The target was the bacterial phosphocarrier protein HPr: MSELLEDVIVINPLGIHARPAALLAQSIAHFQSDVYLLFNGSRVNAKSIMGLLTLGAARGSRISVSCIGEDADEAMARVKAIFESGFNEIKSD

The starting antibody Fv, with its heavy chain (HC) and light chain (LC) each numbered sequentially: VH: QVQLVQSGAEVKKPGASVKVSCKASGYTFTDSTINWVRQATGQGLEWMGWMLPETGKTGYAQKFQGRVTMTRNTSISTAYMELSSLRSEDTAVYYCARVGIYVTPGYTYLTQVWGQGTTVTVSS VL: QSVLTQPPSVSAAPGQKVTISCSGSSSNTVLSYVYWYQQLPGTAPKLLIYSNNKRQSGIPDRFSGSKSGTSATLGITGLQTGDEADYYCGTLDKSLSRTFVFGGGTKLTVL

A model of the two together, with the target as the first chain:
């Protein structure tokens, strides 16, 4: 009732490796809200690069995003935008 | 099986405080928020606030800001709600509730489990 | 009173369809992430619908939710006498950033 939950898809060819993990964590670090990614039975802090690297999410993976806090809707929007952009790895050669 | 078991009924005088406990079992307590909701007899639901057991962060409804404190003890998987400066209008059933998220290949499911409720009566 | 307006009561016969509306009443009237709850007499509330239109696990598909900007609707088809309950909508109130709010509730009577 206080948590936002939405699904996102990994669309970039290489999936969530070090560069996408850093981009996501850094882009959302300023939000007051806590942000979690849920995939394949794991729940990781999206503000933690190390946590994100443990997901093992390849292209085509469906990930659930959970946000809670005063700016949760802005945080969710930012996460969705980053996934929709393919972590800026779409069409790069 | 996910379960929330609340402390027993309380009778209080105006001006006192009440602390209701909510013991969780059947899931990893730190993975989910606990919300508190009350309902006076014959009235609608009233949201009081949330608490995240992992960090102890809270968000309170403005009506209760300054009178409510939501806490937890992670070693015994128990959440608490304390309401101070009680008035007769605070007479209600108090519920705790937890959100669970299941992720399987192909599907995500959200479930919600509620405690049985704790009746608090404030009478002079 | 409530930021979210619901009809106080609705009724229909067994087997029929009913809808219950939920509307924002402030200048920030766009609803985000609407939830629906059923409360049977003498029991704790039960989640039916989350995130506007997703059913909680175990909720029959005759319960449905939809949202259109400033309002949301719970639909119930194939009404059963066991559906007689109070129904509440809820949403996050953006004007207070961390506040969840319930609607005033709707009593469903199955005649």

All structures and effects described here were computed, and none was confirmed by experiment.

The first mutant combined HC Asp31Glu with LC Lys94Ser. Both original residues formed salt bridges, the aspartate with target Arg43 and the lysine with target Asp73. Predicted binding stayed about the same, and the starting design was kept. HC Glu31 only grazed Arg43 and LC Ser94 had no regular partner, while LC Arg98 came to rest against target Glu74. Neither bridge seemed essential.

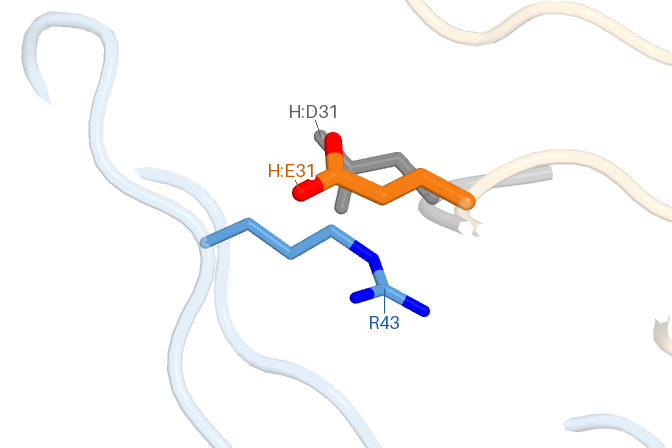
HC Asp31Glu beside target Arg43, with the old side chain in gray, the new one in orange and the target in blue. Here and below, any dashes link polar atoms that lie close in one sampled model; the discussion ignores those that don't recur across predictions.

HC Asn35His and HC Gln112Trp both sat near HPr's N-terminus. The asparagine lay against target Met1 and hydrogen-bonded to Ser2, while the glutamine just brushed Met1. The pair was predicted to weaken binding severely. No reliable arrangement of the complex emerged, so there were no contacts to inspect, but the larger rings may have crowded the space around Met1.

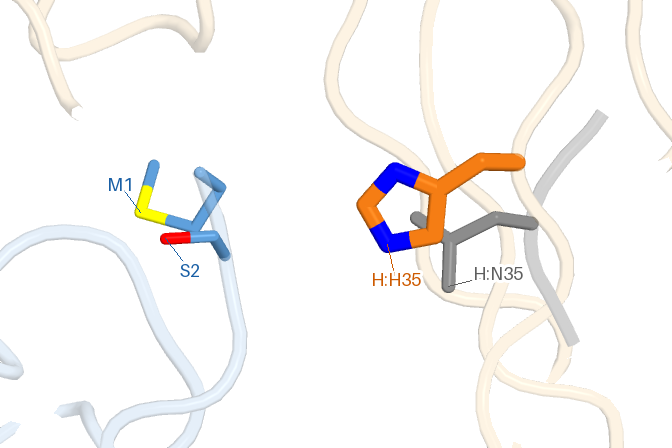
HC Asn35His with target Met1 and Ser2.

Next came HC Lys57Asn and HC Ala97Tyr. The lysine formed a salt bridge with target Asp34 and a hydrogen bond to the backbone of Gln32, and the alanine lightly touched target Met1. Predicted binding weakened. HC Asn57 offered Asp34 only a neutral hydrogen bond, and Met1 lost its packing against HC Val37 and Trp114. The missing charge or the tyrosine's bulk could have been responsible.

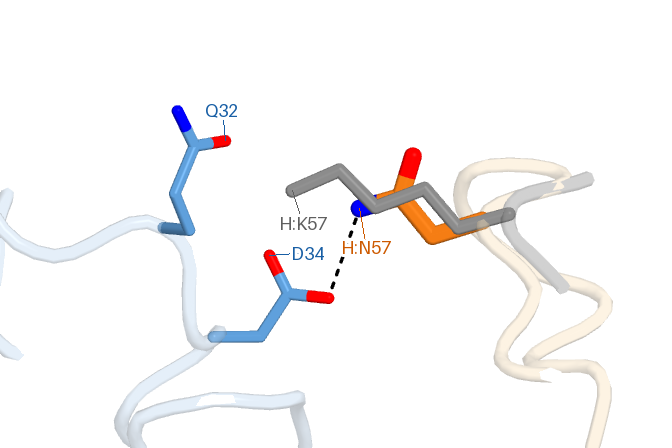
HC Lys57Asn with target Gln32 and Asp34.

LC Tyr33Phe removed the hydroxyl from a ring that leaned on target Leu4 and Glu6 and hydrogen-bonded to the latter. Its partner, LC Arg98His, changed a residue resting on target Glu70. Together they were predicted to impair binding. LC Phe33 kept its packing and reached target Met76, and LC His98 hydrogen-bonded to target Asp73 and the Glu70 backbone. These gains apparently did not offset losing the bond to Glu6, the arginine's charge, or both.

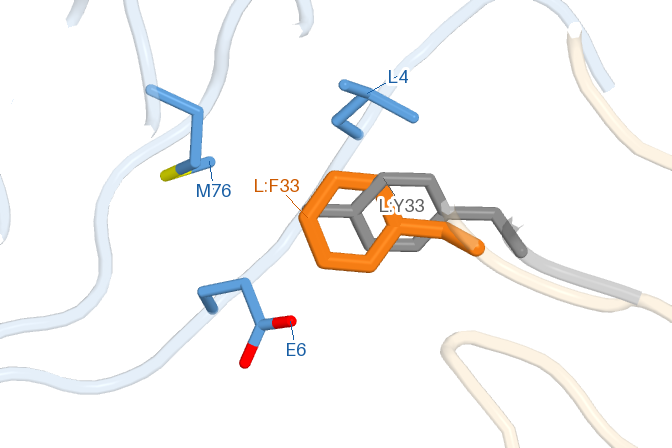
LC Tyr33Phe among target Leu4, Glu6 and Met76.

HC Asp31Asn neutralized the salt-bridge partner of target Arg43, while LC Lys54Gly removed a side chain that skimmed target Leu5. This mutant was predicted to weaken binding. HC Asn31 still lay against Arg43, with a backbone hydrogen bond in place of the bridge, and HC Leu110 slipped off Leu5. Since glutamate had been tolerated at HC 31, negative charge may have helped there, though the glycine could equally have loosened its own loop.

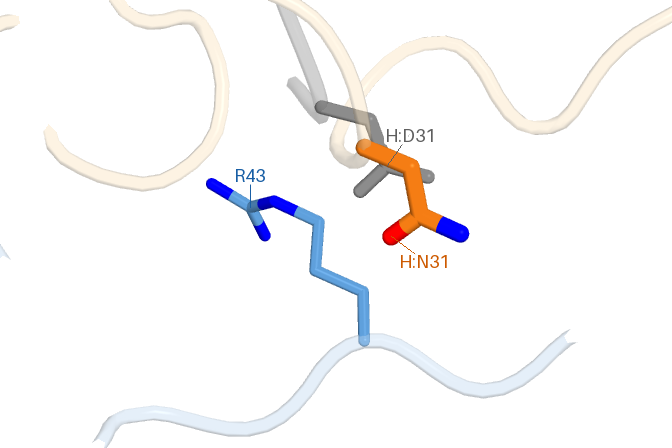
HC Asp31Asn next to target Arg43.

LC Tyr33Phe returned alongside LC Tyr35His. The first tyrosine hydrogen-bonded to target Glu6, and the second sat against target Met1 and bonded to the backbone of Glu3. Changing both was predicted to impair binding greatly, and the antibody could not be placed on HPr with confidence. A smaller, more polar histidine may have been a poor neighbor for the greasy methionine.

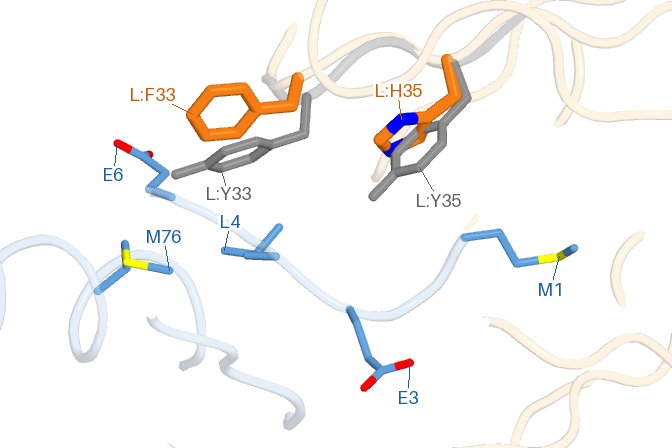
LC Tyr33Phe and LC Tyr35His, overlaid on the earlier design's pose, with target Met1, Glu3, Leu4, Glu6 and Met76.

HC Thr108Gln lengthened a residue that touched and hydrogen-bonded to target Ser64, and LC Tyr35Ile replaced the ring beside target Met1 and Glu3. The prediction was for weaker binding. HC Gln108 kept the Ser64 bond and reached target Leu38, but LC Ile35 hardly met Met1. HC Thr33 also lost its bond to Glu3, and HC Leu110 its packing on target Leu5. The missing ring looked the likelier cause.

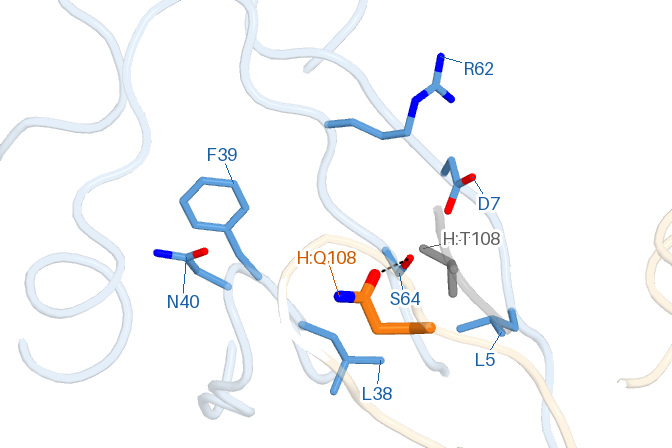
HC Thr108Gln with target Leu5, Asp7, Leu38, Phe39, Asn40, Arg62 and Ser64.

HC Leu52Ile and HC Tyr107Gly altered residues in faint contact with HPr, the leucine with its Asp34 and Tyr36 and the tyrosine with its Arg62. They left predicted binding essentially unchanged and were not kept. HC Ile52 settled against target Ile68, and HC Gly107 made no lasting contact, suggesting that the tyrosine had contributed little.

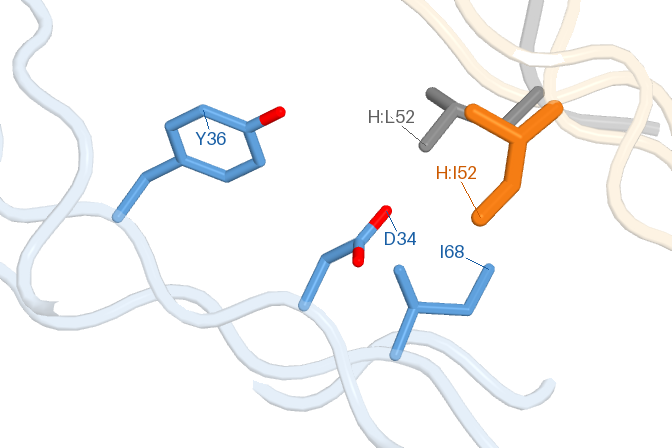
HC Leu52Ile near target Asp34, Tyr36 and Ile68.

HC Val103Ile and LC Ser51Phe both added bulk. The valine rested on target Leu38 and Phe39, and the serine just reached target Leu5. The combination was predicted to impair binding. HC Ile103 held only Leu38. LC Phe51 packed against Leu5, but HC Leu110 no longer did, and LC Tyr33 let go of target Glu6. The new ring may have won its contact at its neighbors' expense.

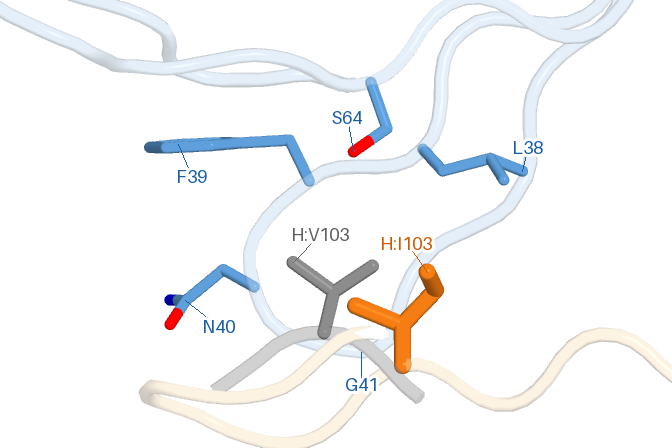
HC Val103Ile with target Leu38, Phe39, Asn40, Gly41 and Ser64.

HC Thr108Val swapped the hydroxyl facing target Ser64 for a methyl group, and LC Leu92Lys put a charge where leucine had touched target Leu4. The pair was predicted to strengthen binding, making this the best design so far. HC Val108 nestled against target Leu5, Leu38 and Ser64, and LC Lys92 hydrogen-bonded to the backbone of target Gly69. Elsewhere, HC Thr104 gained a main-chain hydrogen bond with target Gly41, and LC Lys54 a salt bridge with target Asp7. Valine plausibly suited the leucine patch and lysine the acidic surroundings, though their shares could not be separated.

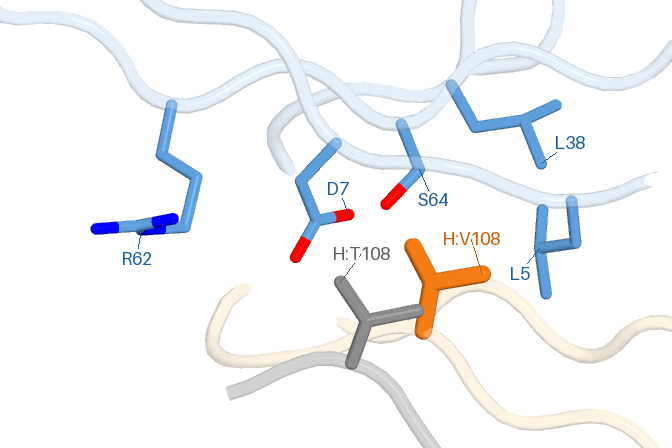
HC Thr108Val with target Leu5, Asp7, Leu38, Arg62 and Ser64.

On this new background, HC Asn35Ile replaced the residue touching target Met1 and Ser2, and HC Lys57Ser shortened the one reaching target Gln32 and Asp34. Binding was predicted to weaken sharply, with no trustworthy model of the complex. Isoleucine's side chain could not hydrogen-bond and serine could not form a salt bridge, so either loss may have mattered.

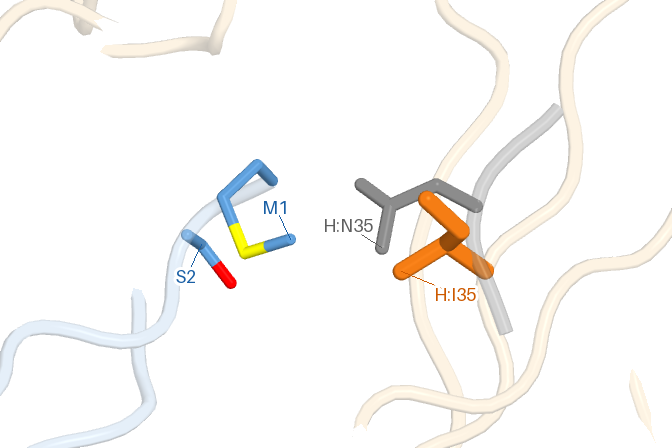
HC Asn35Ile beside target Met1 and Ser2.

HC Leu110Gly was paired with LC Ser51Arg. In the best design so far, the leucine only brushed target Glu3 and Leu5, while the serine hydrogen-bonded to the Leu5 backbone. These replacements were predicted to impair binding badly, and the docking was too uncertain to interpret. Arginine may not have fitted so near the target's main chain, and glycine may have made the third HC binding loop too flexible.

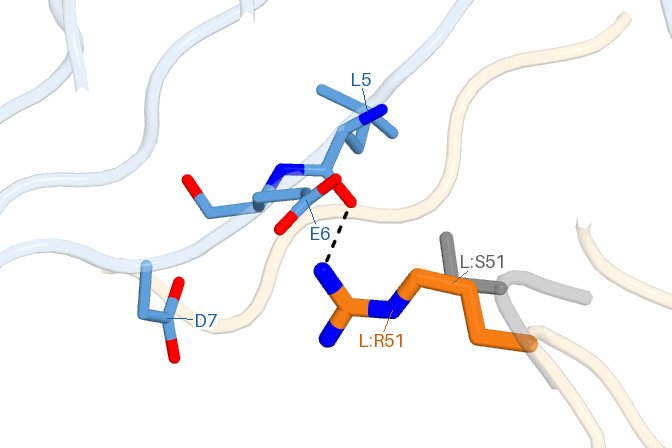
LC Ser51Arg with target Leu5, Glu6 and Asp7.

HC Tyr102Ile changed a residue with no consistent target contact, while LC Tyr35Phe removed the hydroxyl that bonded to the backbone of target Glu3. The mutant was predicted to improve binding and became the best design so far. HC Ile102 found no partner either, and LC Phe35 only skimmed target Met1 and Glu3. However, HC Trp47 now packed against Met1, and LC Tyr33 against target Met76. The new side chains' own contacts did not explain the gain, which may have come from a subtle reseating.

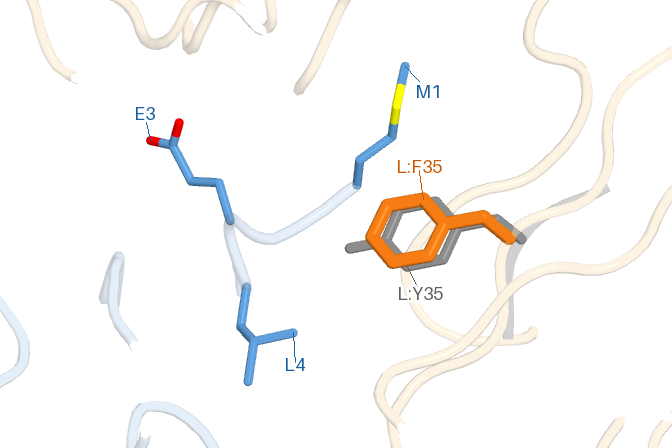
LC Tyr35Phe near target Met1, Glu3 and Leu4.

HC Ile101Tyr and LC Lys92Asn followed. The isoleucine lay on target Glu3 and Leu5, and the lysine bonded to the backbones of target Gly69 and Glu70. A large weakening of binding was predicted. HC Tyr101 added hydrogen bonds to target Glu3 and Ser66 and reached Leu38, but HC Val103 lost Leu38 and HC Thr104 lost its bond to target Gly41. LC Asn92 touched only target Ser2. The tyrosine may have displaced its own loop, while asparagine probably lacked the lysine's reach and charge.

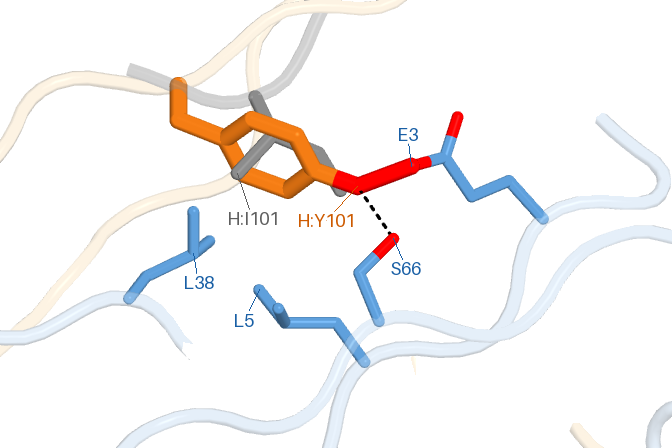
HC Ile101Tyr among target Glu3, Leu5, Leu38 and Ser66.

HC Leu52Lys placed a charge where leucine had grazed target Asp34, and LC Thr99Asp changed a residue with no stable partner on HPr. This combination was predicted to strengthen binding and was carried forward as the best design so far. HC Lys52 formed a salt bridge with Asp34 and a hydrogen bond with target Tyr36, and LC Lys92 gained a bridge to target Asp73. The new lysine offered the simplest explanation, although LC Asp99, still out of contact, could have helped indirectly.

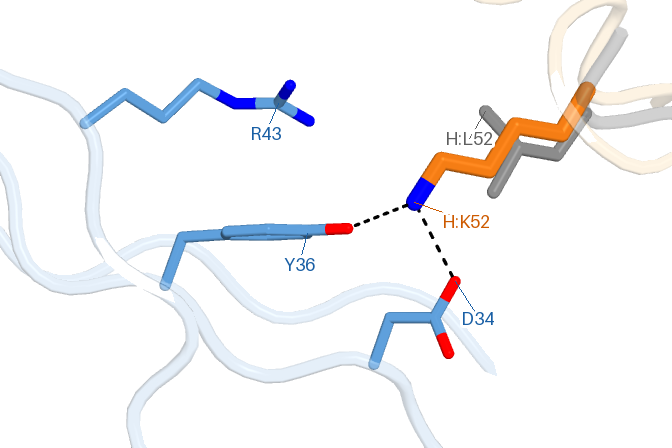
HC Leu52Lys with target Asp34, Tyr36 and Arg43.

HC Val103Ser made the residue on target Leu38 and Gly41 polar, while LC Ser51Val replaced the serine bonded to the backbone of target Leu5. They were predicted to impair binding heavily. HC Ser103 kept the same neighbors, but LC Val51 lost the hydrogen bond. LC Tyr33, Phe35 and Lys94 also came away from target Met76, Met1 and Asp73, respectively. The branched valine may have nudged the light chain off the surface.

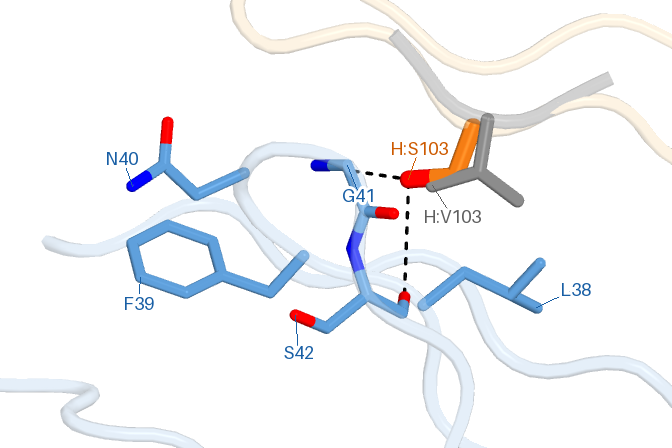
HC Val103Ser with target Leu38, Phe39, Asn40, Gly41 and Ser42.

LC Phe35Ile and LC Phe100Tyr changed rings that by now both pressed on target Met1, with the second also touching Ser2. Predicted binding weakened drastically. LC Ile35 scarcely reached Met1, LC Tyr100 kept Met1 but lost Ser2, and LC Tyr33 lost its bond to target Glu6. As before, isoleucine seemed a poor substitute for the ring at LC 35, though the added hydroxyl at LC 100 may have shared the blame.

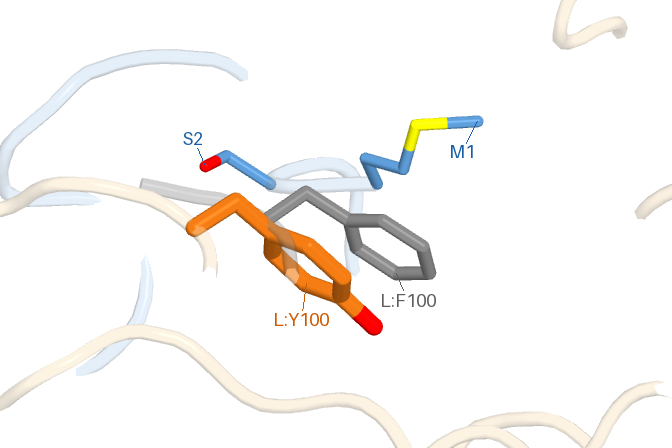
LC Phe100Tyr beside target Met1 and Ser2.

LC Ser32His and LC Arg98Tyr faced an acidic stretch of HPr. The serine hydrogen-bonded to target Asp73, while the arginine bonded to the backbone of target Glu70 and formed a salt bridge with Glu74. The pair was predicted to weaken binding. LC His32 made no persistent contact, LC Tyr98 merely leaned on Asp73 and Glu74, and LC Lys92 lost its bond to Glu70. Packing alone apparently could not stand in for charge and hydrogen bonds.

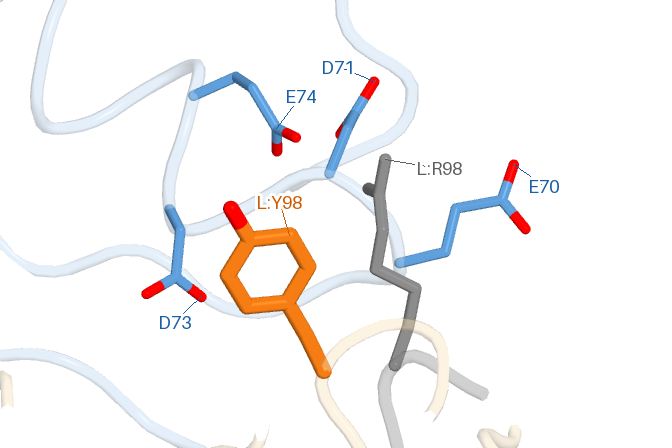
LC Arg98Tyr with target Glu70, Asp71, Asp73 and Glu74.

The best design overall carried HC Leu52Lys, Tyr102Ile and Thr108Val with LC Tyr35Phe, Leu92Lys and Thr99Asp. Together these were predicted to strengthen binding greatly over the start, with a confidently modelled interface.

Its sequence was: VH: QVQLVQSGAEVKKPGASVKVSCKASGYTFTDSTINWVRQATGQGLEWMGWMKPETGKTGYAQKFQGRVTMTRNTSISTAYMELSSLRSEDTAVYYCARVGIIVTPGYVYLTQVWGQGTTVTVSS VL: QSVLTQPPSVSAAPGQKVTISCSGSSSNTVLSYVFWYQQLPGTAPKLLIYSNNKRQSGIPDRFSGSKSGTSATLGITGLQTGDEADYYCGTKDKSLSRDFVFGGGTKLTVL

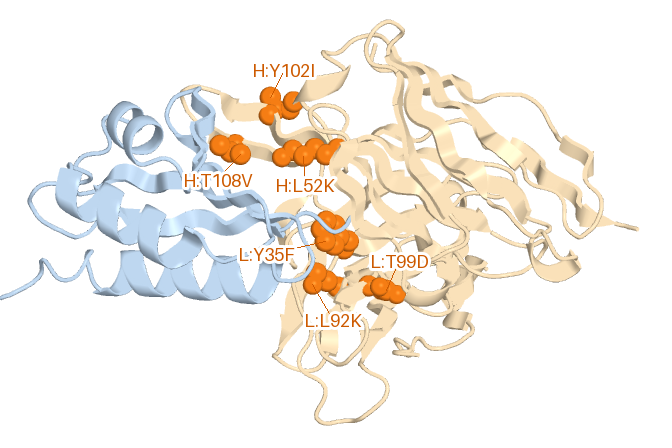
The whole final complex, with HPr in pale blue, the antibody in pale orange and the side chains that differ from the start as orange spheres.

Because replacements came in pairs, the lessons for single positions remained inferences. The predictions favored a hydrophobic pocket around target Met1, built from HC Val37, Trp47 and Trp114 and LC Phe35 and Phe100, with HC Asn35 left in place. LC 35 seemed to need its six-membered ring but not a hydroxyl. Over target Leu5 and Leu38, they favored compact, branched nonpolar side chains, namely HC Ile101, Val103 and Val108. Nearby, they preferred a small serine at LC 51 for the Leu5 backbone and a tyrosine at LC 33 for target Glu6.

Around this core, the predictions favored long, positively charged side chains: HC Lys52 and Lys57 at target Asp34, and LC Lys92 and Arg98 at target Glu70, Asp73 and Glu74. They disfavored removing those charges, adding bulk at LC 51 or HC 101, and crowding or hollowing out the Met1 pocket, even when a replacement made new contacts of its own.